# Shaping a nanobody around a glutamate on a DUF5615 protein

A glutamate stands out on one helix of our target, a DUF5615 domain-containing protein from an Acidimicrobiales bacterium, offering a charged tip for hydrogen bonds and a stem for nonpolar contact. Every structure and binding outcome here is computed, and none comes from an assay.

Target sequence: MRLLIDEMHSPRVAEALRADGWDAVALAEDGTLRGSPDARLLAVAVEAGRTMVTEDNGDFLRLAHLSRSEGNAHCGIIITASTRFYRGSVAYPNNLIEALRRFLAAPPVDGDTWVWWLS

Starting nanobody: EVQLVESGGGLVQPGGSLRLSCAASGRTFSTYSMGWFRQAPGKGRELVASILARSGYIYYPDSVEGRFTISRDNAKRMVYLQMNSLRAEDTAVYYCAADRNPLGGLDWDYWGQGTQVTVSS

Predicted starting complex, target first:
């Protein structure tokens, strides 16, 4: 599974997952996509064959619903609830990194076009 | 693999129009996302239009939105950039690029040699 991590998350998340041997890329590492509409980011994720990792406060849930209703596939969306993975916490980003490690080791999903709330 | 050759550049007055063409050769053209980039003297290369192969998503930065239009013809293996309402700041070498899995940025798989566009009175 190949991840694309949304720009709001620390670049340390992708770095840690790559150190584990996972294919993860952070949008924060690419300034040319900064400030892009969520529709563009989802289209880029689909084009790159990557699962989007993003927070619950953007347009991605609406876009995922539209994709499903229009019969358009995507490579999966992982939602990191901002109340669970609060970026101002001393636990962040280590708590998110550990949750993603558990997910990647035993994904609770299969196929495409799924949305999963990270626990 | 793909080879790309741009054409249609030239000298044009402010407010004028140009249409750039990019001829592609090689196999599997339809599976590549296509982009137009430009580089002005002393500046970095920047994306000015892209069309993604799988989704068909078209993107323009604010600097050219509403003035430039990208299109592709898979049967003819052509990519076009229609440039309207040209300004002096659009003066640059324009490059066609192709990539199977673009994330944005400048490290696309294949590049043409570029065509010069000069907007001057």
């Amino acid at each position: 599974m190949r991840l694309l991590i949304d720009e709001m998350h620390s670049p340390r998340v992708a770095e840690a997952l790559r150190a584990d041997g996972w294919d993860a890329v952070a949008l924060a590492e690419d300034g040319t996509l900064r400030g892009s509409p969520d529709a563009r980011l989802l289209a880029v994720a689909v084009e790159a064959g990557r699962t989007m990792v993003t927070e619950d406060n953007g347009d991605f849930l609406r876009l995922a619903h539209l994709s499903r209703s229009e019969g358009n596939a995507h490579c999966g969306i992982i939602i990191t609830a901002s109340t669970r993975f609060y970026r101002g916490s001393v636990a962040y980003p280590n708590n998110l990194i550990e949750a993603l490690r558990r997910f990647l080791a035993a994904p609770p999903v299969d196929g495409d076009t799924w949305v999963w709330w990270l626990s | 693999e793909v080879q790309l050759v741009e054409s249609g550049g030239g000298l044009v007055q402010p407010g004028g129009s140009l249409r750039l063409s990019c001829a592609a050769s090689g196999r599997t053209f339809s599976t590549y996302s296509m982009g137009w980039f430009r580089q002005a003297p002393g500046k970095g290369r920047e994306l000015v239009a892209s069309i993604l192969a799988r989704s068909g998503y078209i993107y323009y930065p604010d600097s050219v939105e509403g003035r430039f239009t990208i299109s592709r013809d898979n049967a003819k293996r052509m990519v076009y950039l229609q440039m309207n309402s040209l300004r002096a700041e659009d003066t640059a070498v324009y490059y066609c690029a192709a990539d199977r899995n673009p994330l944005g940025g400048l490290d696309w798989d294949y590049w043409g040699q570029g065509t010069q566009v000069t907007v001057s009175s």

Numbering runs sequentially along each chain, without an antibody scheme. The glutamate is target Glu47, and the binder's CDR1, CDR2 and CDR3 loops all reach it. Each trial makes replacements in the template, the best design so far.

## The helix bearing Glu47

Trial 1. Is serine in place of binder Ala53, with arginine in place of Gly105, an upgrade for binding?

Prediction: No, it's a large downgrade. In the template, the backbones of Ala53 and Gly105 hydrogen-bond to target Glu47 and Thr32, respectively. The variant cannot be placed reliably. Larger side chains may crowd these close approaches, though either replacement could be responsible.

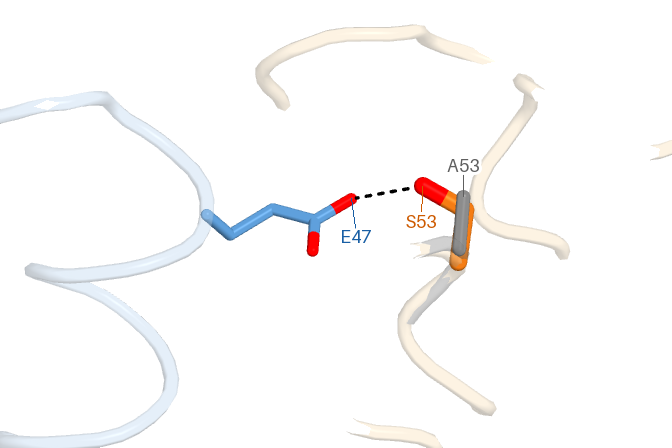
Serine in place of Ala53 near target Glu47, with the old side chain gray, the new one orange and target residues blue. Throughout, dashed lines are the polar contacts of just the one model drawn; only those that persist from model to model count as bonds in the text.

Trial 2. Might glycine in place of binder Tyr59 be expected to weaken binding?

Prediction: Yes, much poorer binding is expected. The CDR2 tyrosine rests against target Arg40, and aromatic rings suit arginine's flat, charged end. Glycine removes that surface, which probably explains why no convincing complex emerges.

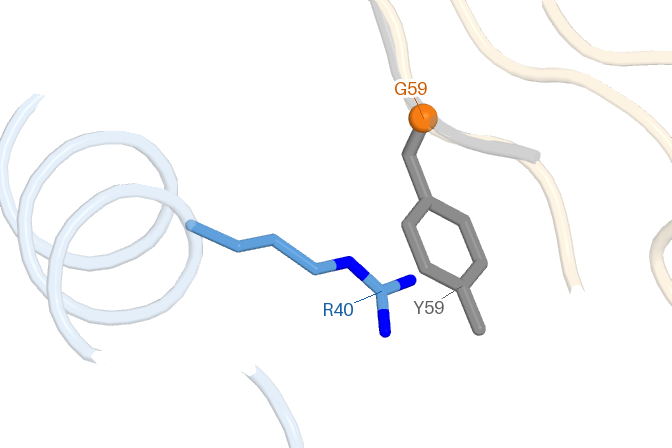
Glycine in place of Tyr59, laid onto the template's pose beside target Arg40.

Trial 3. Relative to the template, would asparagine in place of binder Ser33 raise or lower binding?

Prediction: Lower it, most likely. This CDR1 serine hydrogen-bonds to target Glu47, whereas the variant's position is uncertain. Asparagine can donate hydrogen bonds too, so its extra bulk may be the difficulty.

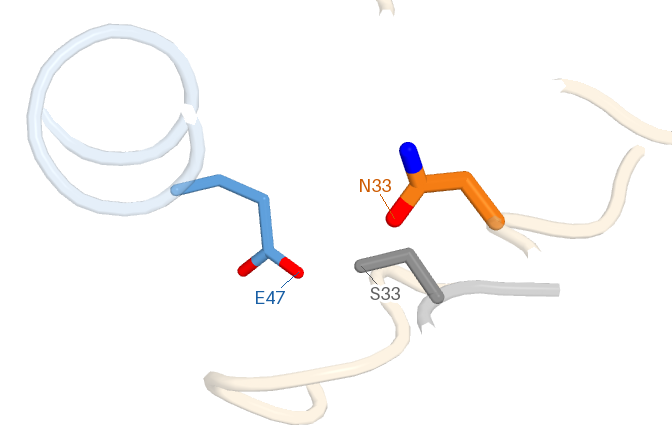
Asparagine in place of Ser33 near target Glu47.

Trial 4. Can you tell whether glutamine in place of binder Leu52 improves or worsens binding?

Prediction: It worsens it greatly. The CDR2 leucine lies against target Ala43, Val44 and Glu47. Glutamine brings a polar amide to a largely nonpolar patch, a plausible reason the variant finds no dependable fit.

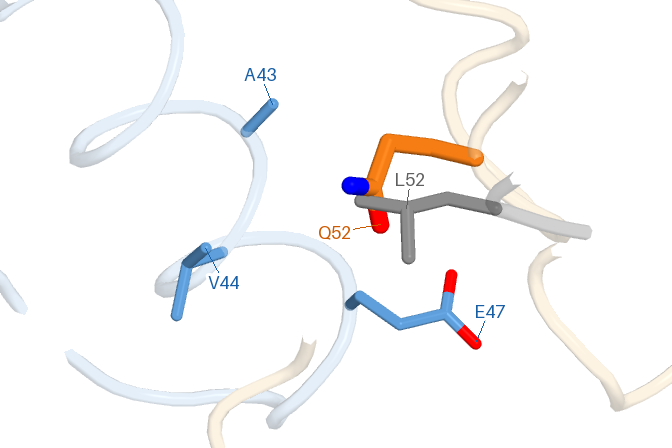
Glutamine in place of Leu52 beside target Ala43, Val44 and Glu47.

## CDR3 and the neighbouring surface

Trial 5. Is valine in place of binder Leu103 an upgrade over the template?

Prediction: No, it's a downgrade. Leucine reaches from CDR3 to target Leu4, on a strand, and Ala48, on the helix. The variant's pose is unresolved. Valine is also hydrophobic, but perhaps too short to span this space.

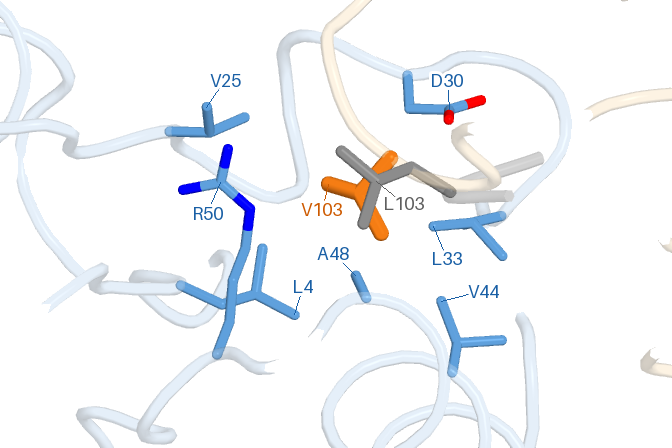
Valine in place of Leu103 among target residues including Leu4, Val44 and Ala48.

Trial 6. Might the variant with glutamine in place of binder Tyr57 bind more poorly?

Prediction: Yes, far more poorly. This CDR2 ring covers target Ala39, Arg40 and Ala43, and the variant has no trustworthy placement. Small alanines leave a shallow surface that probably suits a broad ring better than a flexible amide.

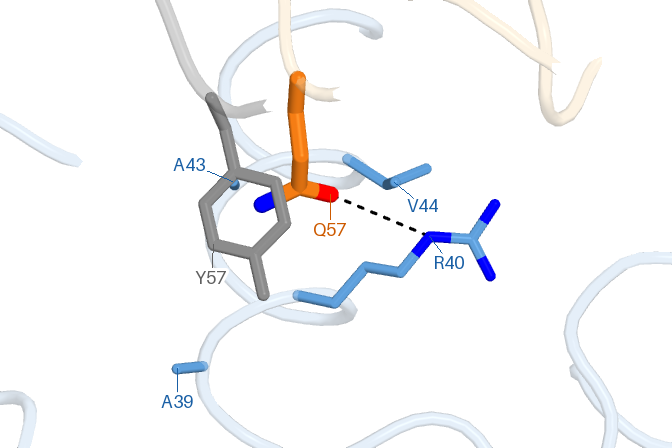
Glutamine in place of Tyr57 beside target Ala39, Arg40, Ala43 and Val44.

Trial 7. Would asparagine in place of both binder Pro102 and Gly105 be expected to raise or lower binding?

Prediction: Lower it sharply, most likely. Pro102 leans on target Glu47, while Gly105's backbone bonds to Thr32. No clear pose remains. Losing nonpolar contact or glycine's flexibility could each upset CDR3, and this trial cannot separate them.

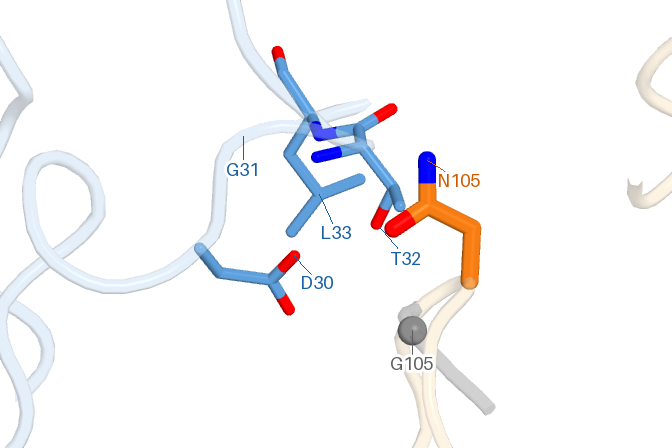
Asparagine in place of Gly105, laid onto the template's pose near target Asp30, Gly31, Thr32 and Leu33.

Trial 8. Does lysine in place of binder Arg54, with valine in place of Pro102, improve or worsen binding?

Prediction: It improves it, and this variant becomes the template. Lysine keeps arginine's positive charge, its contact with target Glu47 and its backbone bond to that residue. A hydrogen bond to the target's backbone shifts from Val46 to Glu47.

Where proline touched target Glu47, valine meets Val44, and binder Leu106 now rests on target Thr32. Better nonpolar contact may help, but neither replacement can be credited alone.

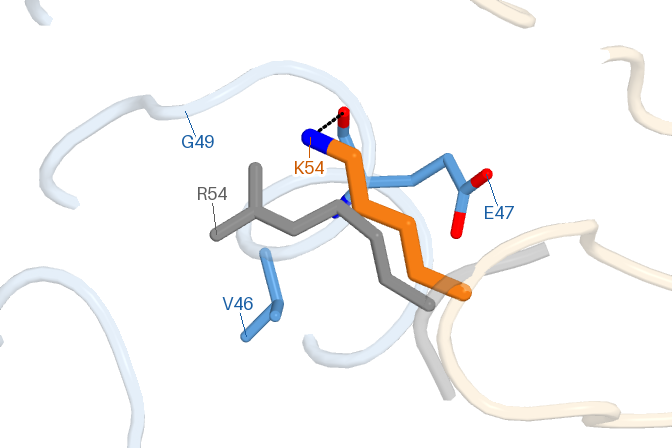
Lysine in place of Arg54 near target Val46, Glu47 and Gly49.

Trial 9. Is asparagine in place of binder Asp107 an upgrade for binding?

Prediction: Yes, it's an upgrade, and it is carried forward. The CDR3 aspartate has no lasting target contact, whereas asparagine touches and hydrogen-bonds to target Asp30. A neutral donor of similar size probably relieves repulsion between the negative charges.

Elsewhere, binder Phe37 gains contact with target Thr32, and Ser55 gains a hydrogen bond to Glu47 as Ser33 loses its own.

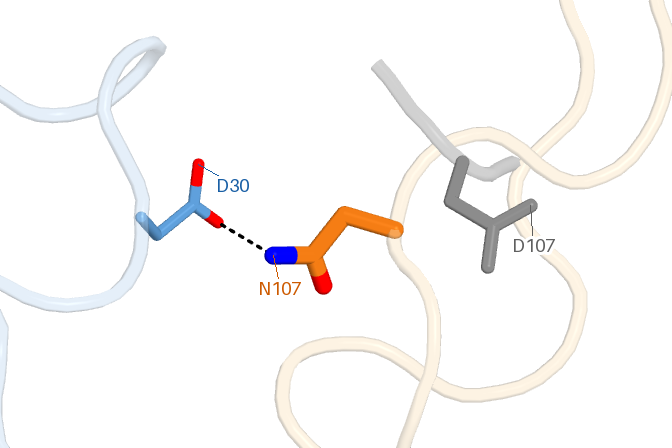
Asparagine in place of Asp107 beside target Asp30.

## Around Arg40 and Glu47

Trial 10. Might lysine in place of binder Tyr59, with asparagine in place of Val102, weaken binding?

Prediction: Yes, much weaker binding is expected. In the current template, Tyr59 contacts target Pro37 and Arg40, and Val102 lies against Glu47. The variant does not settle convincingly. Lysine may repel Arg40, and asparagine gives up nonpolar surface; either could matter.

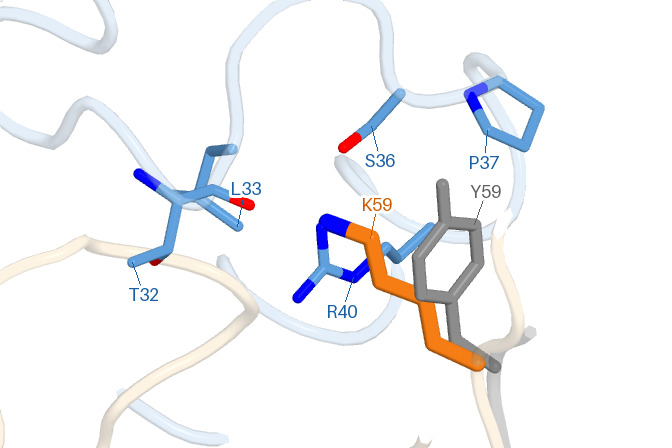
Lysine in place of Tyr59, laid onto the template's pose near target residues including Pro37 and Arg40.

Trial 11. Would binding rise or fall with methionine in place of binder Ser33, lysine in place of Ser55, alanine in place of Leu103 and tyrosine in place of Asn107?

Prediction: It would most likely fall steeply. In the template, Ser33 grazes target Glu47, Ser55 bonds to it, and Asn107 bonds to Asp30. Leu103 nestles among target Leu4, Asp30, Leu33, Val44 and Ala48, with a backbone bond to Arg50.

The variant has no reliable pose. Alanine may leave that pocket underfilled, echoing valine, but the other replacements could contribute.

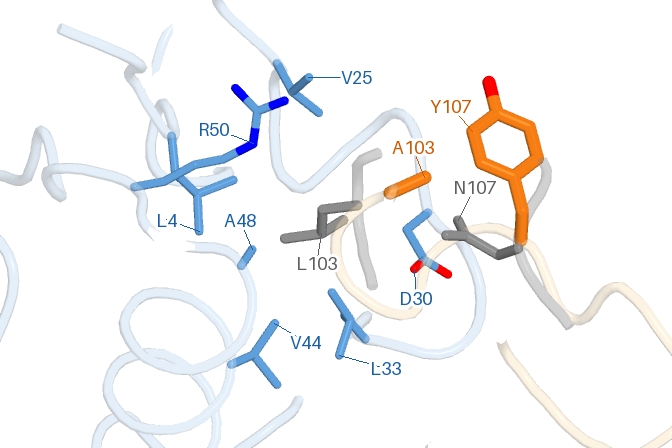
Alanine in place of Leu103 and tyrosine in place of Asn107, laid onto the template's pose near target residues including Leu4, Asp30 and Val44.

Trial 12. Can you tell whether leucine in place of binder Ala53, with asparagine in place of Tyr57, improves or worsens binding?

Prediction: It worsens it considerably. Ala53's backbone bonds to target Glu47, while Tyr57 covers Ala39, Arg40 and Ala43 and now bonds to Arg40's backbone. The variant's arrangement is uncertain. Crowding at 53 and loss of the ring at 57 are both plausible causes.

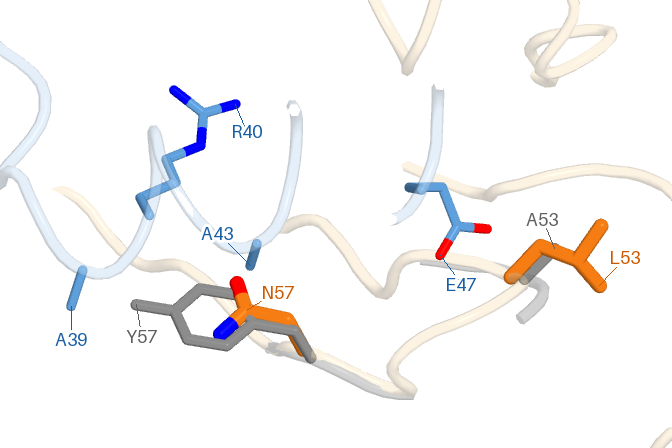
Leucine in place of Ala53 and asparagine in place of Tyr57, laid onto the template's pose beside target Ala39, Arg40, Ala43 and Glu47.

Trial 13. Is histidine in place of binder Tyr59 an upgrade over the template?

Prediction: No, it's a major downgrade. Histidine still meets target Arg40 but loses tyrosine's contact with Pro37. At target Glu47, binder Ser33 regains its hydrogen bond, Ser55 loses one and Val102 loses contact. A smaller, more polar ring appears insufficient here.

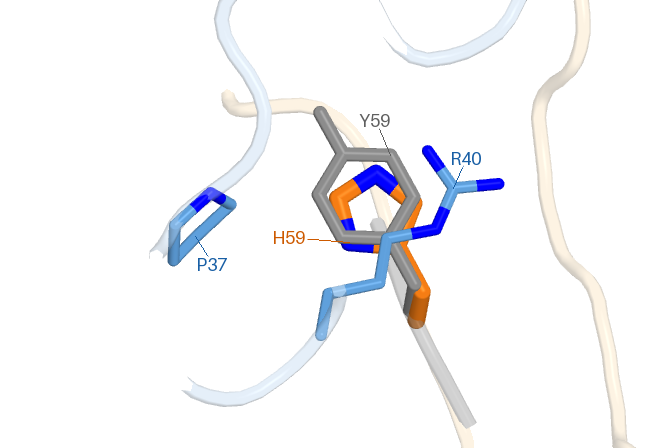
Histidine in place of Tyr59 beside target Pro37 and Arg40.

Trial 14. Might the variant with lysine in place of binder Ala53 bind more poorly?

Prediction: Yes, far poorer binding is expected. Lysine keeps the backbone bond to target Glu47 and adds contact with it, so the contacts don't explain the loss. Together with the serine and leucine variants, this suggests that position 53 prefers a small side chain, even beside an opposite charge.

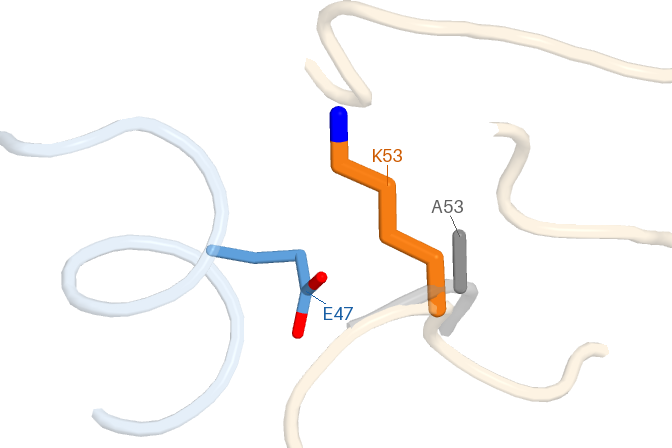
Lysine in place of Ala53 beside target Glu47.

## The Leu4 pocket and the helix face

Trial 15. Would valine in place of binder Ser50, with proline in place of Leu103, raise or lower binding?

Prediction: Lower it substantially, most likely. Ser50 only brushes target Arg40, whereas Leu103 fills the pocket by target Leu4 and bonds to Arg50 through its backbone. No credible complex emerges. Proline shortens the side chain and constrains the backbone, making it the likelier cause, though it is not tested alone.

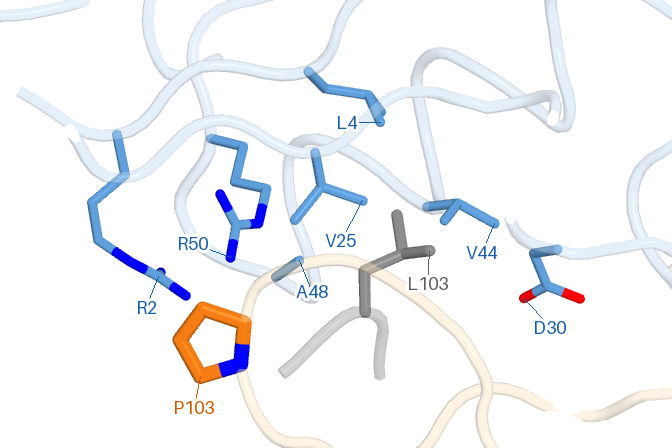
Proline in place of Leu103, laid onto the template's pose among target residues including Leu4, Val44, Ala48 and Arg50.

Trial 16. Does binding improve or worsen with tyrosine in place of both binder Leu52 and Leu103, lysine in place of Tyr57 and aspartate in place of Asn107?

Prediction: It worsens greatly, and the variant cannot be positioned with confidence. Tyrosines may be too bulky where the leucines meet target Val44 and its neighbours. Lysine trades the ring on target Arg40 for a like charge, and aspartate undoes the pairing with Asp30. Their separate effects are unknown.

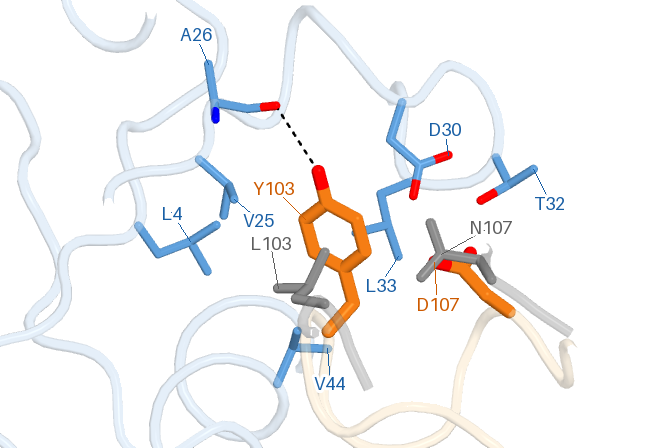
Tyrosine in place of Leu103 and aspartate in place of Asn107 near target residues including Leu4, Asp30 and Val44.

Trial 17. Is threonine in place of both binder Ser50 and Asp99, with phenylalanine in place of Tyr57 and alanine in place of Gly104, an upgrade for binding?

Prediction: Yes, it's an upgrade, and all these replacements are kept. Phenylalanine still covers target Ala39, Arg40 and Ala43 without tyrosine's hydrogen bond, suggesting that the ring matters more than the hydroxyl. Thr50, like serine, only skims target Arg40. Position 104 shifts its faint contact from target Arg50 to Asp30, and neither residue at 99 steadily touches the target.

Binder Ser33 regains its bond to target Glu47, while Ser55 loses its backbone bond there. Binder Phe37 and Leu52 lose contact with target Thr32 and Val44, respectively. These shifts don't clearly explain the gain, and no replacement is isolated.

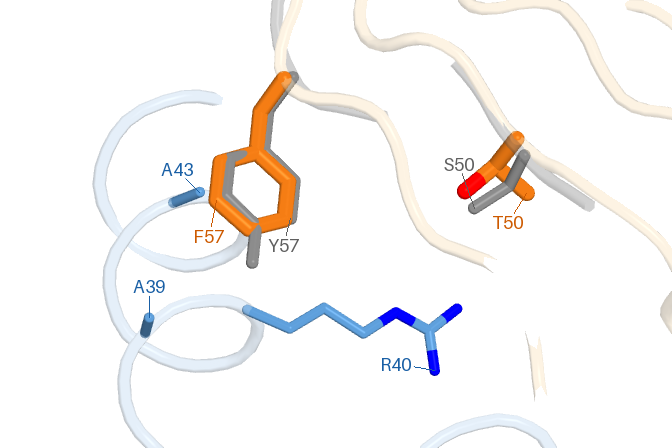
Phenylalanine in place of Tyr57 and threonine in place of Ser50 beside target Ala39, Arg40 and Ala43.

## The interface as a whole

The trial 17 design is the best overall, with a confidently modelled interface and far better predicted binding than the start. It carries Thr50, Lys54, Phe57, Thr99, Val102, Ala104 and Asn107.

Final nanobody: EVQLVESGGGLVQPGGSLRLSCAASGRTFSTYSMGWFRQAPGKGRELVATILAKSGFIYYPDSVEGRFTISRDNAKRMVYLQMNSLRAEDTAVYYCAATRNVLAGLNWDYWGQGTQVTVSS

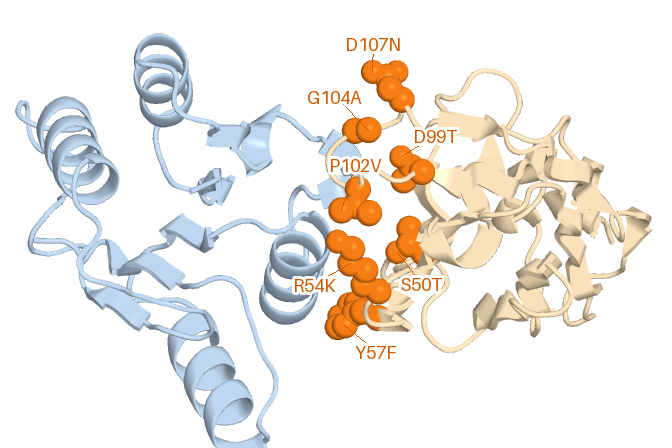
The final complex, with the target pale blue, the binder pale orange and side chains that differ from the start as orange spheres.

Around target Glu47, the predictions favor a small hydrogen-bond donor at binder position 33, alanine at 53, and lysine at 54 paired with valine at 102. Along the helix they favor leucine at 52, phenylalanine or tyrosine at 57, and tyrosine at 59 against target Arg40.

In CDR3, they favor leucine at 103 to reach target Leu4, Val44 and Ala48. They also favor neutral asparagine at 107, although its bond to target Asp30 is not among the final contacts. There, binder Gly105's backbone bonds to Asp30, and Leu106 rests on target Thr32.

The predictions argue against enlarging binder positions 33 and 53, replacing Leu52 with a polar residue, shortening Leu103, giving up the large rings at 57 and 59, or placing a negative charge at 107. More tentatively, since it is only ever replaced alongside other residues, they favor leaving Gly105 alone.